# Designing an antibody against 5-hydroxyisourate hydrolase

A glycine, with no side chain to offer, presents its bare backbone at this site on 5-hydroxyisourate hydrolase from Candidatus Pelagibacterales. The binder is an antibody Fv. Every structure and binding outcome here is computed, and none is measured.

Target sequence, possibly one domain of the protein: MSNGYLTTHVLDIYNGTPGKGIKGEIYIIENNKKNKIKEFNLNNEGRSESPILNKEEFRIGKYELVFYCGEYFKKFTNIKEPFFIDDVIIRFGINDTDQHYHVPLLVSPWSYSTYRGS

Starting antibody: VH: QVQLPESGPRLVKPSETLSLTCSVSGESIGKSISLWTWIRQHPGKGLEWIGNILNLNMIHYSPSLKTRLTISIDTSKNQFYLRLNSATAADTAVYYCARVPLRELPKKRYVFIMDVWGQGTTVTVSS VL: DIVMTQSPLSLPVTPGEPASISCRSSQSLLHSNGFTYLDWYLQKPGQSPQLLIYLASNRFSGVPDRFSGSGSGTYFTLKISRVEAEDVGVYYCMQSLQLPYTFGQGTKVEIK

Co-folded model of the target and the binder:
Amino acid sequence: MSNGYLTTHVLDIYNGTPGKGIKGEIYIIENNKKNKIKEFNLNNEGRSESPILNKEEFRIGKYELVFYCGEYFKKFTNIKEPFFIDDVIIRFGINDTDQHYHVPLLVSPWSYSTYRGS
Amino acid sequence: QVQLPESGPRLVKPSETLSLTCSVSGESIGKSISLWTWIRQHPGKGLEWIGNILNLNMIHYSPSLKTRLTISIDTSKNQFYLRLNSATAADTAVYYCARVPLRELPKKRYVFIMDVWGQGTTVTVSS
Amino acid sequence: DIVMTQSPLSLPVTPGEPASISCRSSQSLLHSNGFTYLDWYLQKPGQSPQLLIYLASNRFSGVPDRFSGSGSGTYFTLKISRVEAEDVGVYYCMQSLQLPYTFGQGTKVEIK
Repeated sequence: MSNGYLTTHVLDIYNGTPGKGIKGEIYIIENNKKNKIKEFNLNNEGRSESPILNKEEFRIGKYELVFYCGEYFKKFTNIKEPFFIDDVIIRFGINDTDQHYHVPLLVSPWSYSTYRGS
Repeated sequence: QVQLPESGPRLVKPSETLSLTCSVSGESIGKSISLWTWIRQHPGKGLEWIGNILNLNMIHYSPSLKTRLTISIDTSKNQFYLRLNSATAADTAVYYCARVPLRELPKKRYVFIMDVWGQGTTVTVSS
Repeated sequence: DIVMTQSPLSLPVTPGEPASISCRSSQSLLHSNGFTYLDWYLQKPGQSPQLLIYLASNRFSGVPDRFSGSGSGTYFTLKISRVEAEDVGVYYCMQSLQLPYTFGQGTKVEIK
């Protein structure tokens, strides 16, 4: 039984708030094709309510997270569209199902930063 | 307690590259949400922001310097760097590194605050 | 670039008396999030700058309560209610609303 899991935390560094309500999707990448696993929404703290992948979905492979930041910024800024940073796509790998994988995102209309968090 | 000693050559010849290192102690750069910042102070003048770095996707340069400027980070050495190509006498200054952490305020508000400066290192660009 | 203008540039003071330094910005420092991105620093003789006030009016940790910041829009004031000998140095305002971040020219405070 695997003991690992996948989480995320999004901070809107333009407004200085959590990225609450940002929509996300996760895909598995096989033979250079993306297959959607699920959709989710970030809670009031800018986090998923539970691990993004359940135990059956959390397996070794390549994945892609998509955060729909463009529609979020449309609601919460007066910046002229299209934004320089629109939706954010993060492709990453899981190679050990007993590890916690955390994918934080710092995002503004002008830049973003991601890394493997803890 | 976080400390940010700067190091590098004190004398640089014109047209050569000015290179400085900021060594971070008391905190891990790789685990910090901080904008690691370079600022300089010209002789008898005020302060000038040069640029900052969080990671490879979040690097900002002063527009007046950006064509000559590279800021980089090495998390394994807990250091970040300044390279300024094609140095001129106008680059003579005291160079500071500084930390700008992301602070959480009440009601889940977030702000970057420049709270720690290095002691500074003087660089002279002269023949 | 946002231009920051301080006055006075030189401020001789008598210990125990109040002091006031002003800073003007070429445009409003108020962000749509409600914060005003104006900070104050002190550079004591022979030292690097240290943070006094952030977001216009918040004292940084360890800063004595004789220091206070105020102002909005484009005009800001740093006040020292009772100047002490250790308060000598050069005071700078800085805006962090937009890149590049910019500083005022500095106000040199010294004992008469």

Numbering is sequential along each chain. At the start, heavy-chain Y110 pairs its backbone with that glycine, target G16. Heavy-chain I33, N55 and M58 meet target L106, Y112 and S113, while light-chain H31 and N33 meet target Y14 and N15. Each mutant is built on and compared with the incumbent, the best design so far.

## Trial 1

What does heavy-chain L54I+Y110F do?

Result: Predicted binding is far weaker, and no reliable pose emerges. In CDR-H2, L54 only grazes target L106 and S113, whereas Y110 in CDR-H3 lies against target L11, G16, T17 and P18. Phenylalanine keeps the ring but lacks the hydroxyl. Either edit could be responsible.

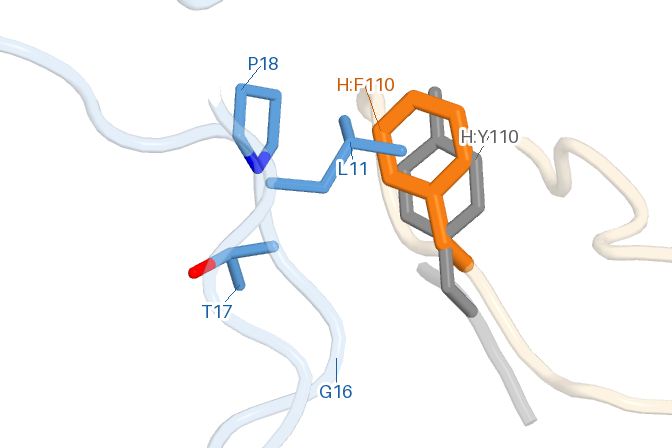
Heavy-chain Y110F, with the old side chain gray, the new one orange, and target L11, G16, T17 and P18 blue. Each close-up shows one of several predicted models, with close polar atoms joined by dashes; the text goes by what most predictions agree on, which may be fewer bonds.

## Trial 2

What if heavy-chain Y110F comes with light-chain N33L?

Result: The mutant underperforms badly in silico, and its placement is uncertain. In CDR-L1, N33 hydrogen-bonds to the backbone of target N15, which a leucine side chain cannot do. Y110F is common to both losses, but the contacts show no role for its missing hydroxyl.

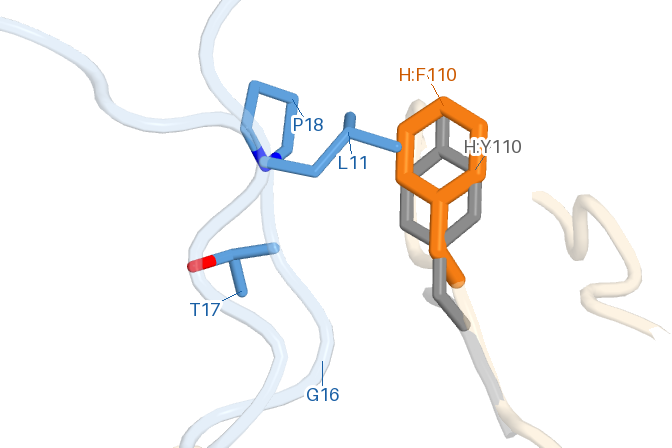
Heavy-chain Y110F beside target L11, G16, T17 and P18.

## Trial 3

How does heavy-chain M58E+L102N fare?

Result: Predicted affinity is much lower, with no dependable pose. M58 rests on target Y112 and S113, and L102 in CDR-H3 brushes target L11. Both edits make a greasy side chain polar, which may carry a cost in shedding water.

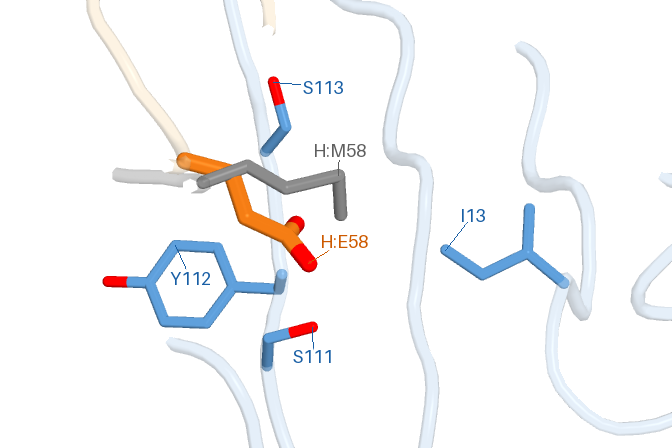
Heavy-chain M58E, laid onto the earlier pose, near target I13, S111, Y112 and S113.

## Trial 4

What follows from heavy-chain L102D+R109N?

Result: This mutant is predicted to bind far more weakly, and its position is unresolved. Aspartate would bring a charge near hydrophobic target L11. R109, also in CDR-H3, only skims target N15, G16 and T17, so its contacts explain little.

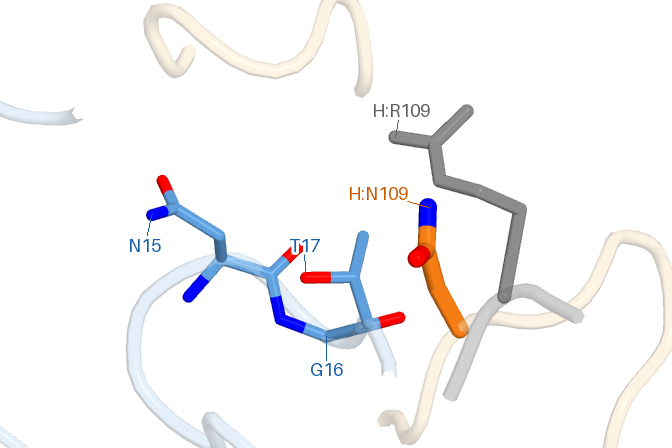
Heavy-chain R109N, laid onto the earlier pose, near target N15, G16 and T17.

## Trial 5

What happens with heavy-chain I33W+E104R?

Result: Predicted binding is stronger, and this mutant becomes the incumbent. In CDR-H1, I33 packs only against target L106, but tryptophan's broad ring spans L11, P104, L105, L106 and Y115. In CDR-H3, E104 has no lasting contact, while arginine forms a salt bridge with target E45. Either edit may help.

Elsewhere, heavy-chain N57 and R109 gain hydrogen bonds to the backbone of target Y112 and N15, respectively, and heavy-chain M58 reaches target S111. Light-chain H31 loses its bond to the backbone of target Y14.

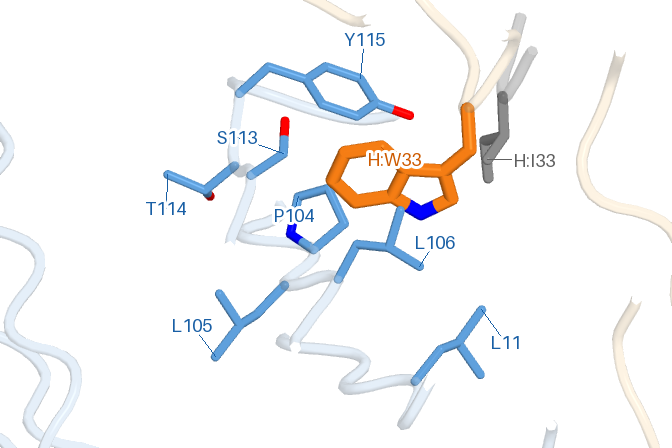
Heavy-chain I33W among target L11, P104, L105, L106 and Y115.

## Trial 6

How does heavy-chain N55D+L102F compare?

Result: It outperforms the incumbent in silico, and both edits carry forward. Position 55 in CDR-H2 hydrogen-bonds to target S113 before and after. Where leucine merely brushes target L11, I13 and L106, phenylalanine packs against all three, plausibly filling a hydrophobic gap. The gain comes despite lost backbone bonds, from heavy-chain N57 to target Y112 and from light-chain N33 to target Y14.

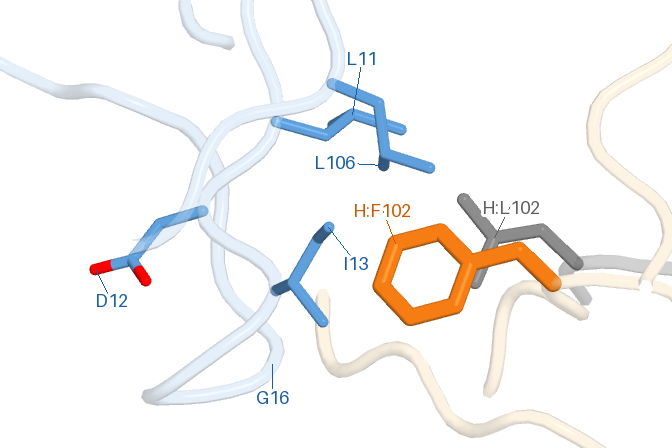
Heavy-chain L102F beside target L11, I13 and L106.

## Trial 7

What about heavy-chain R109L with light-chain S32E?

Result: Predicted affinity is far lower, and no trustworthy pose remains. In the incumbent, R109 hydrogen-bonds to the backbone of target N15 and G16 and leans on T17. Leucine has no side-chain donors to offer. S32E adds a charge in CDR-L1, at the fringe of target Y14, and may also contribute.

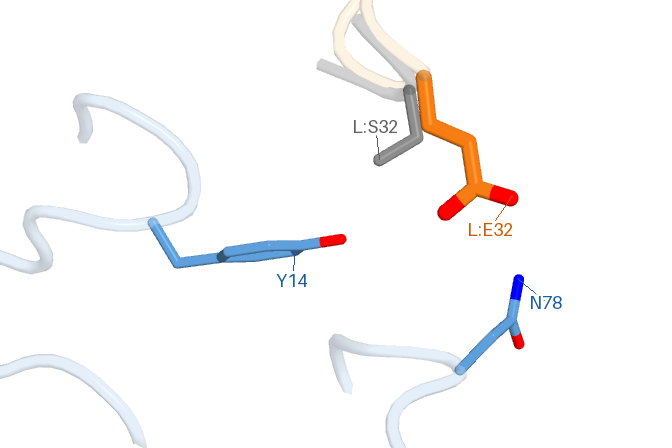
Light-chain S32E, laid onto the earlier pose, near target Y14 and N78.

## Trial 8

Where does heavy-chain G30I+R109Q lead?

Result: Predicted binding is much weaker. Position 30 in CDR-H1 hardly meets target Y115 as either residue. The shorter glutamine loses R109's backbone bonds and only grazes target G16, suggesting that polarity needs reach here. The salt bridge from heavy-chain R104 to target E45 also goes. New contacts, from heavy-chain W33 to target Y115 and heavy-chain L54 to target L106, evidently do not compensate.

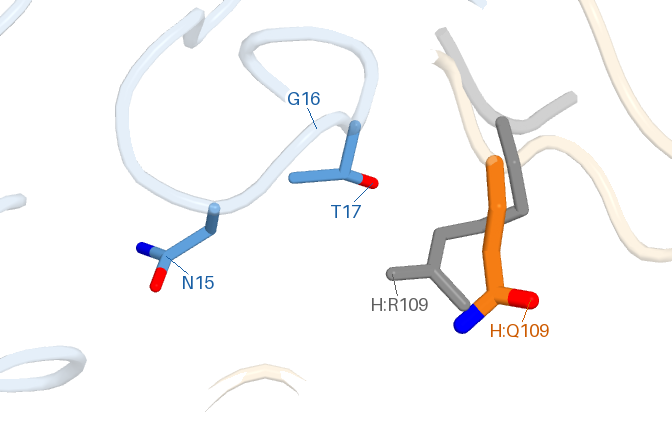
Heavy-chain R109Q beside target N15, G16 and T17.

## Trial 9

What comes of heavy-chain G30F with light-chain N33Q?

Result: The mutant underperforms by a wide margin in silico and cannot be placed with confidence. N33 sits against target N15, where a longer amide may fit poorly. G30 scarcely contacts target Y115, but its loop may need glycine's flexibility.

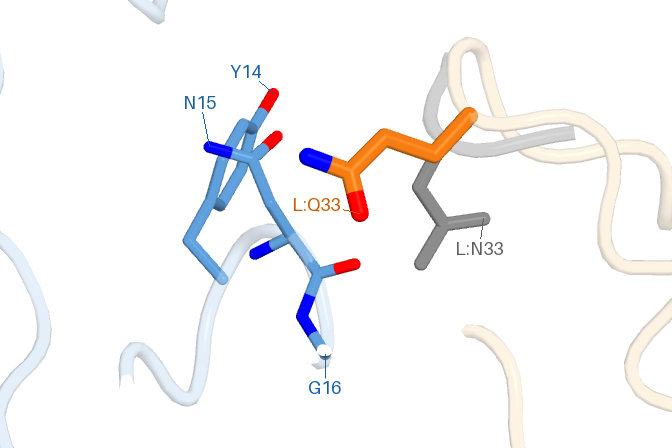
Light-chain N33Q, laid onto the earlier pose, near target Y14, N15 and G16.

## Trial 10

What is the effect of heavy-chain F102Q+R104Y?

Result: Predicted affinity is much lower, with the pose in doubt. Glutamine replaces the ring packed against target L11, I13 and L106, and uncharged tyrosine cannot form the salt bridge with target E45. Both are plausible costs.

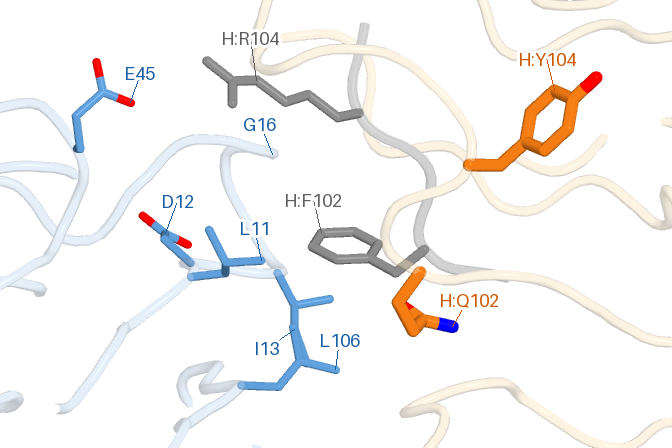
Heavy-chain F102Q+R104Y, laid onto the earlier pose, near target L11, I13, E45 and L106.

## Trial 11

What does heavy-chain K108N do alone?

Result: The mutant is predicted to bind more tightly and takes over as incumbent. In CDR-H3, K108 packs against target P18 and E45 and forms a salt bridge with the latter. Asparagine keeps the P18 contact and trades the bridge for a hydrogen bond to the backbone of target N44. With heavy-chain R104 already serving E45, a second positive charge may be worth less than a well-placed amide.

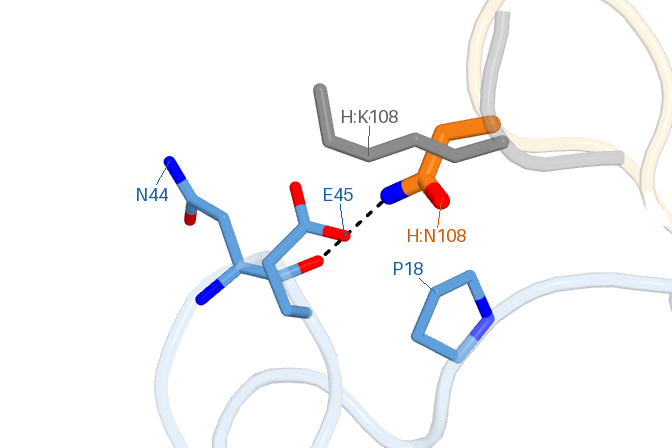
Heavy-chain K108N beside target P18, N44 and E45.

## Trial 12

How does heavy-chain D55N+V111A turn out?

Result: Predicted binding is about the same, so the incumbent stays. Either residue at 55 hydrogen-bonds to target S113, and neither at 111 in CDR-H3 makes steady contact. The charge at 55 thus seems dispensable, which hints that L102F drove the gain in trial 6.

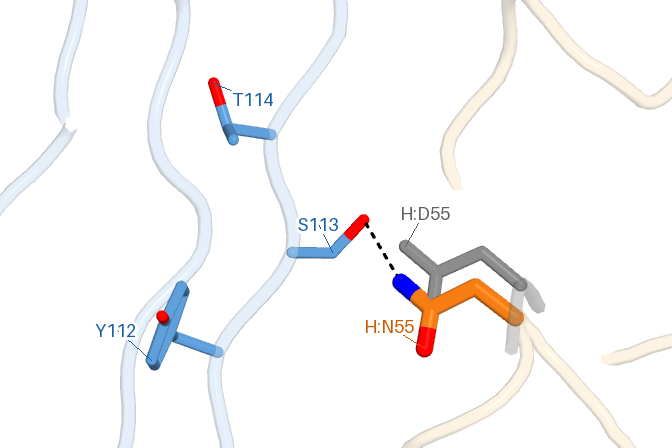
Heavy-chain D55N beside target Y112, S113 and T114.

## Trial 13

What happens with heavy-chain M58V+Y110W?

Result: The mutant is predicted to bind much more weakly, with no convincing pose. Valine may be too short to cover target I13, S111 and Y112 as M58 does. Tryptophan may fit poorly where Y110 lies along target L11, G16, T17 and P18.

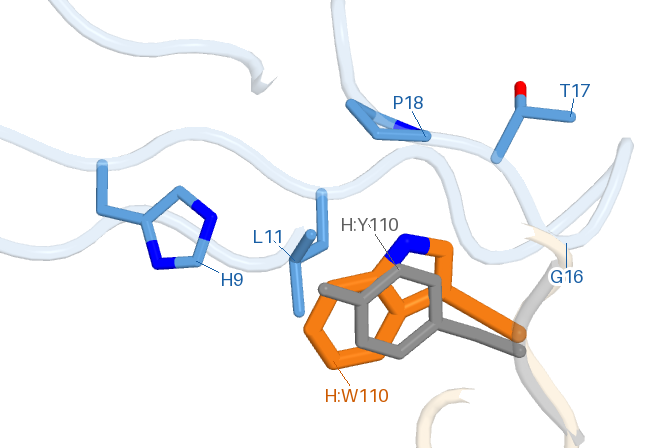
Heavy-chain Y110W, laid onto the earlier pose, near target H9, L11, G16, T17 and P18.

## Trial 14

How does heavy-chain L54M+F112N perform?

Result: Predicted binding is far weaker, and the placement is unreliable. L54 only skims target L106 and S113, and F112 in CDR-H3 only skims target I13 and L106. Such light contacts do not explain the loss, though the ring might support its own loop.

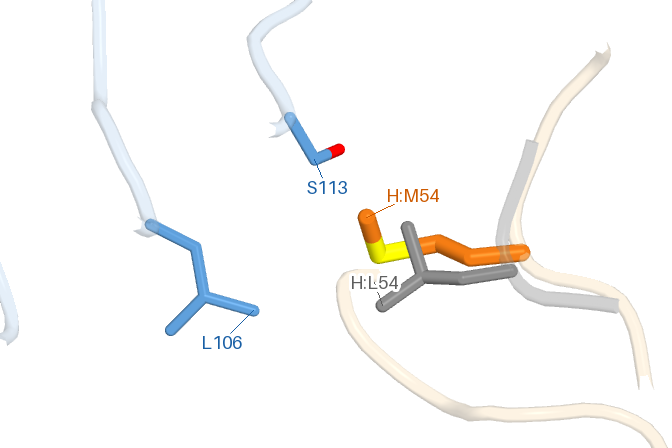
Heavy-chain L54M, laid onto the earlier pose, near target L106 and S113.

## Trial 15

What about heavy-chain V100A with light-chain S32P?

Result: Predicted affinity is higher, and both edits are kept. Position 100 in CDR-H3 has no steady target contact, and position 32 grazes target Y14 before and after. The contacts leave the gain unexplained, although proline might stiffen CDR-L1.

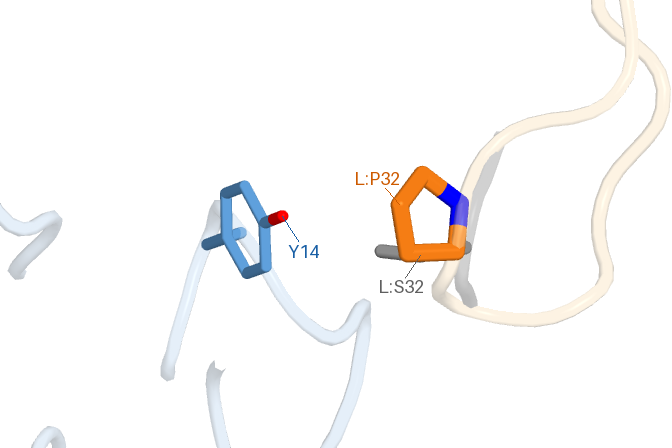
Light-chain S32P beside target Y14.

## What this target wants

The best design overall comes from trial 15 and carries heavy-chain I33W+N55D+V100A+L102F+E104R+K108N with light-chain S32P. Its predicted binding is far stronger than that of the start, and its interface is modelled with confidence.

Final antibody: VH: QVQLPESGPRLVKPSETLSLTCSVSGESIGKSWSLWTWIRQHPGKGLEWIGNILDLNMIHYSPSLKTRLTISIDTSKNQFYLRLNSATAADTAVYYCARAPFRRLPKNRYVFIMDVWGQGTTVTVSS VL: DIVMTQSPLSLPVTPGEPASISCRSSQSLLHPNGFTYLDWYLQKPGQSPQLLIYLASNRFSGVPDRFSGSGSGTYFTLKISRVEAEDVGVYYCMQSLQLPYTFGQGTKVEIK

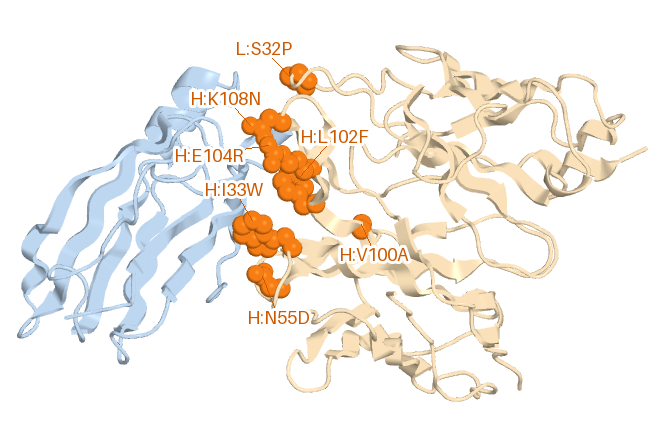
The final complex, with the target pale blue, the binder pale orange, and side chains that differ from the start as orange spheres.

The predictions favor large aromatics on the hydrophobic patch around target L11 and L106, supplied by heavy-chain W33 and F102. They also favor keeping heavy-chain Y110 along target G16 to P18, and heavy-chain M58 across target I13, S111 and Y112.

Around that patch, they favor polar partners of the right length. Heavy-chain R104 pairs with target E45, heavy-chain N108 bonds to target N44 and E45, and heavy-chain R109 reaches the backbone of target N15 and G16. Aspartate or asparagine at heavy-chain 55 serves target S113, while light-chain H31 and N33 hold target Y14 and N15.

The predictions disfavor polar residues at heavy-chain 102, shorter ones at heavy-chain 109, and replacements at heavy-chain 30, 54, 58 and 110 or light-chain 33. These warnings all come from paired edits, so the cost of each alone remains uncertain.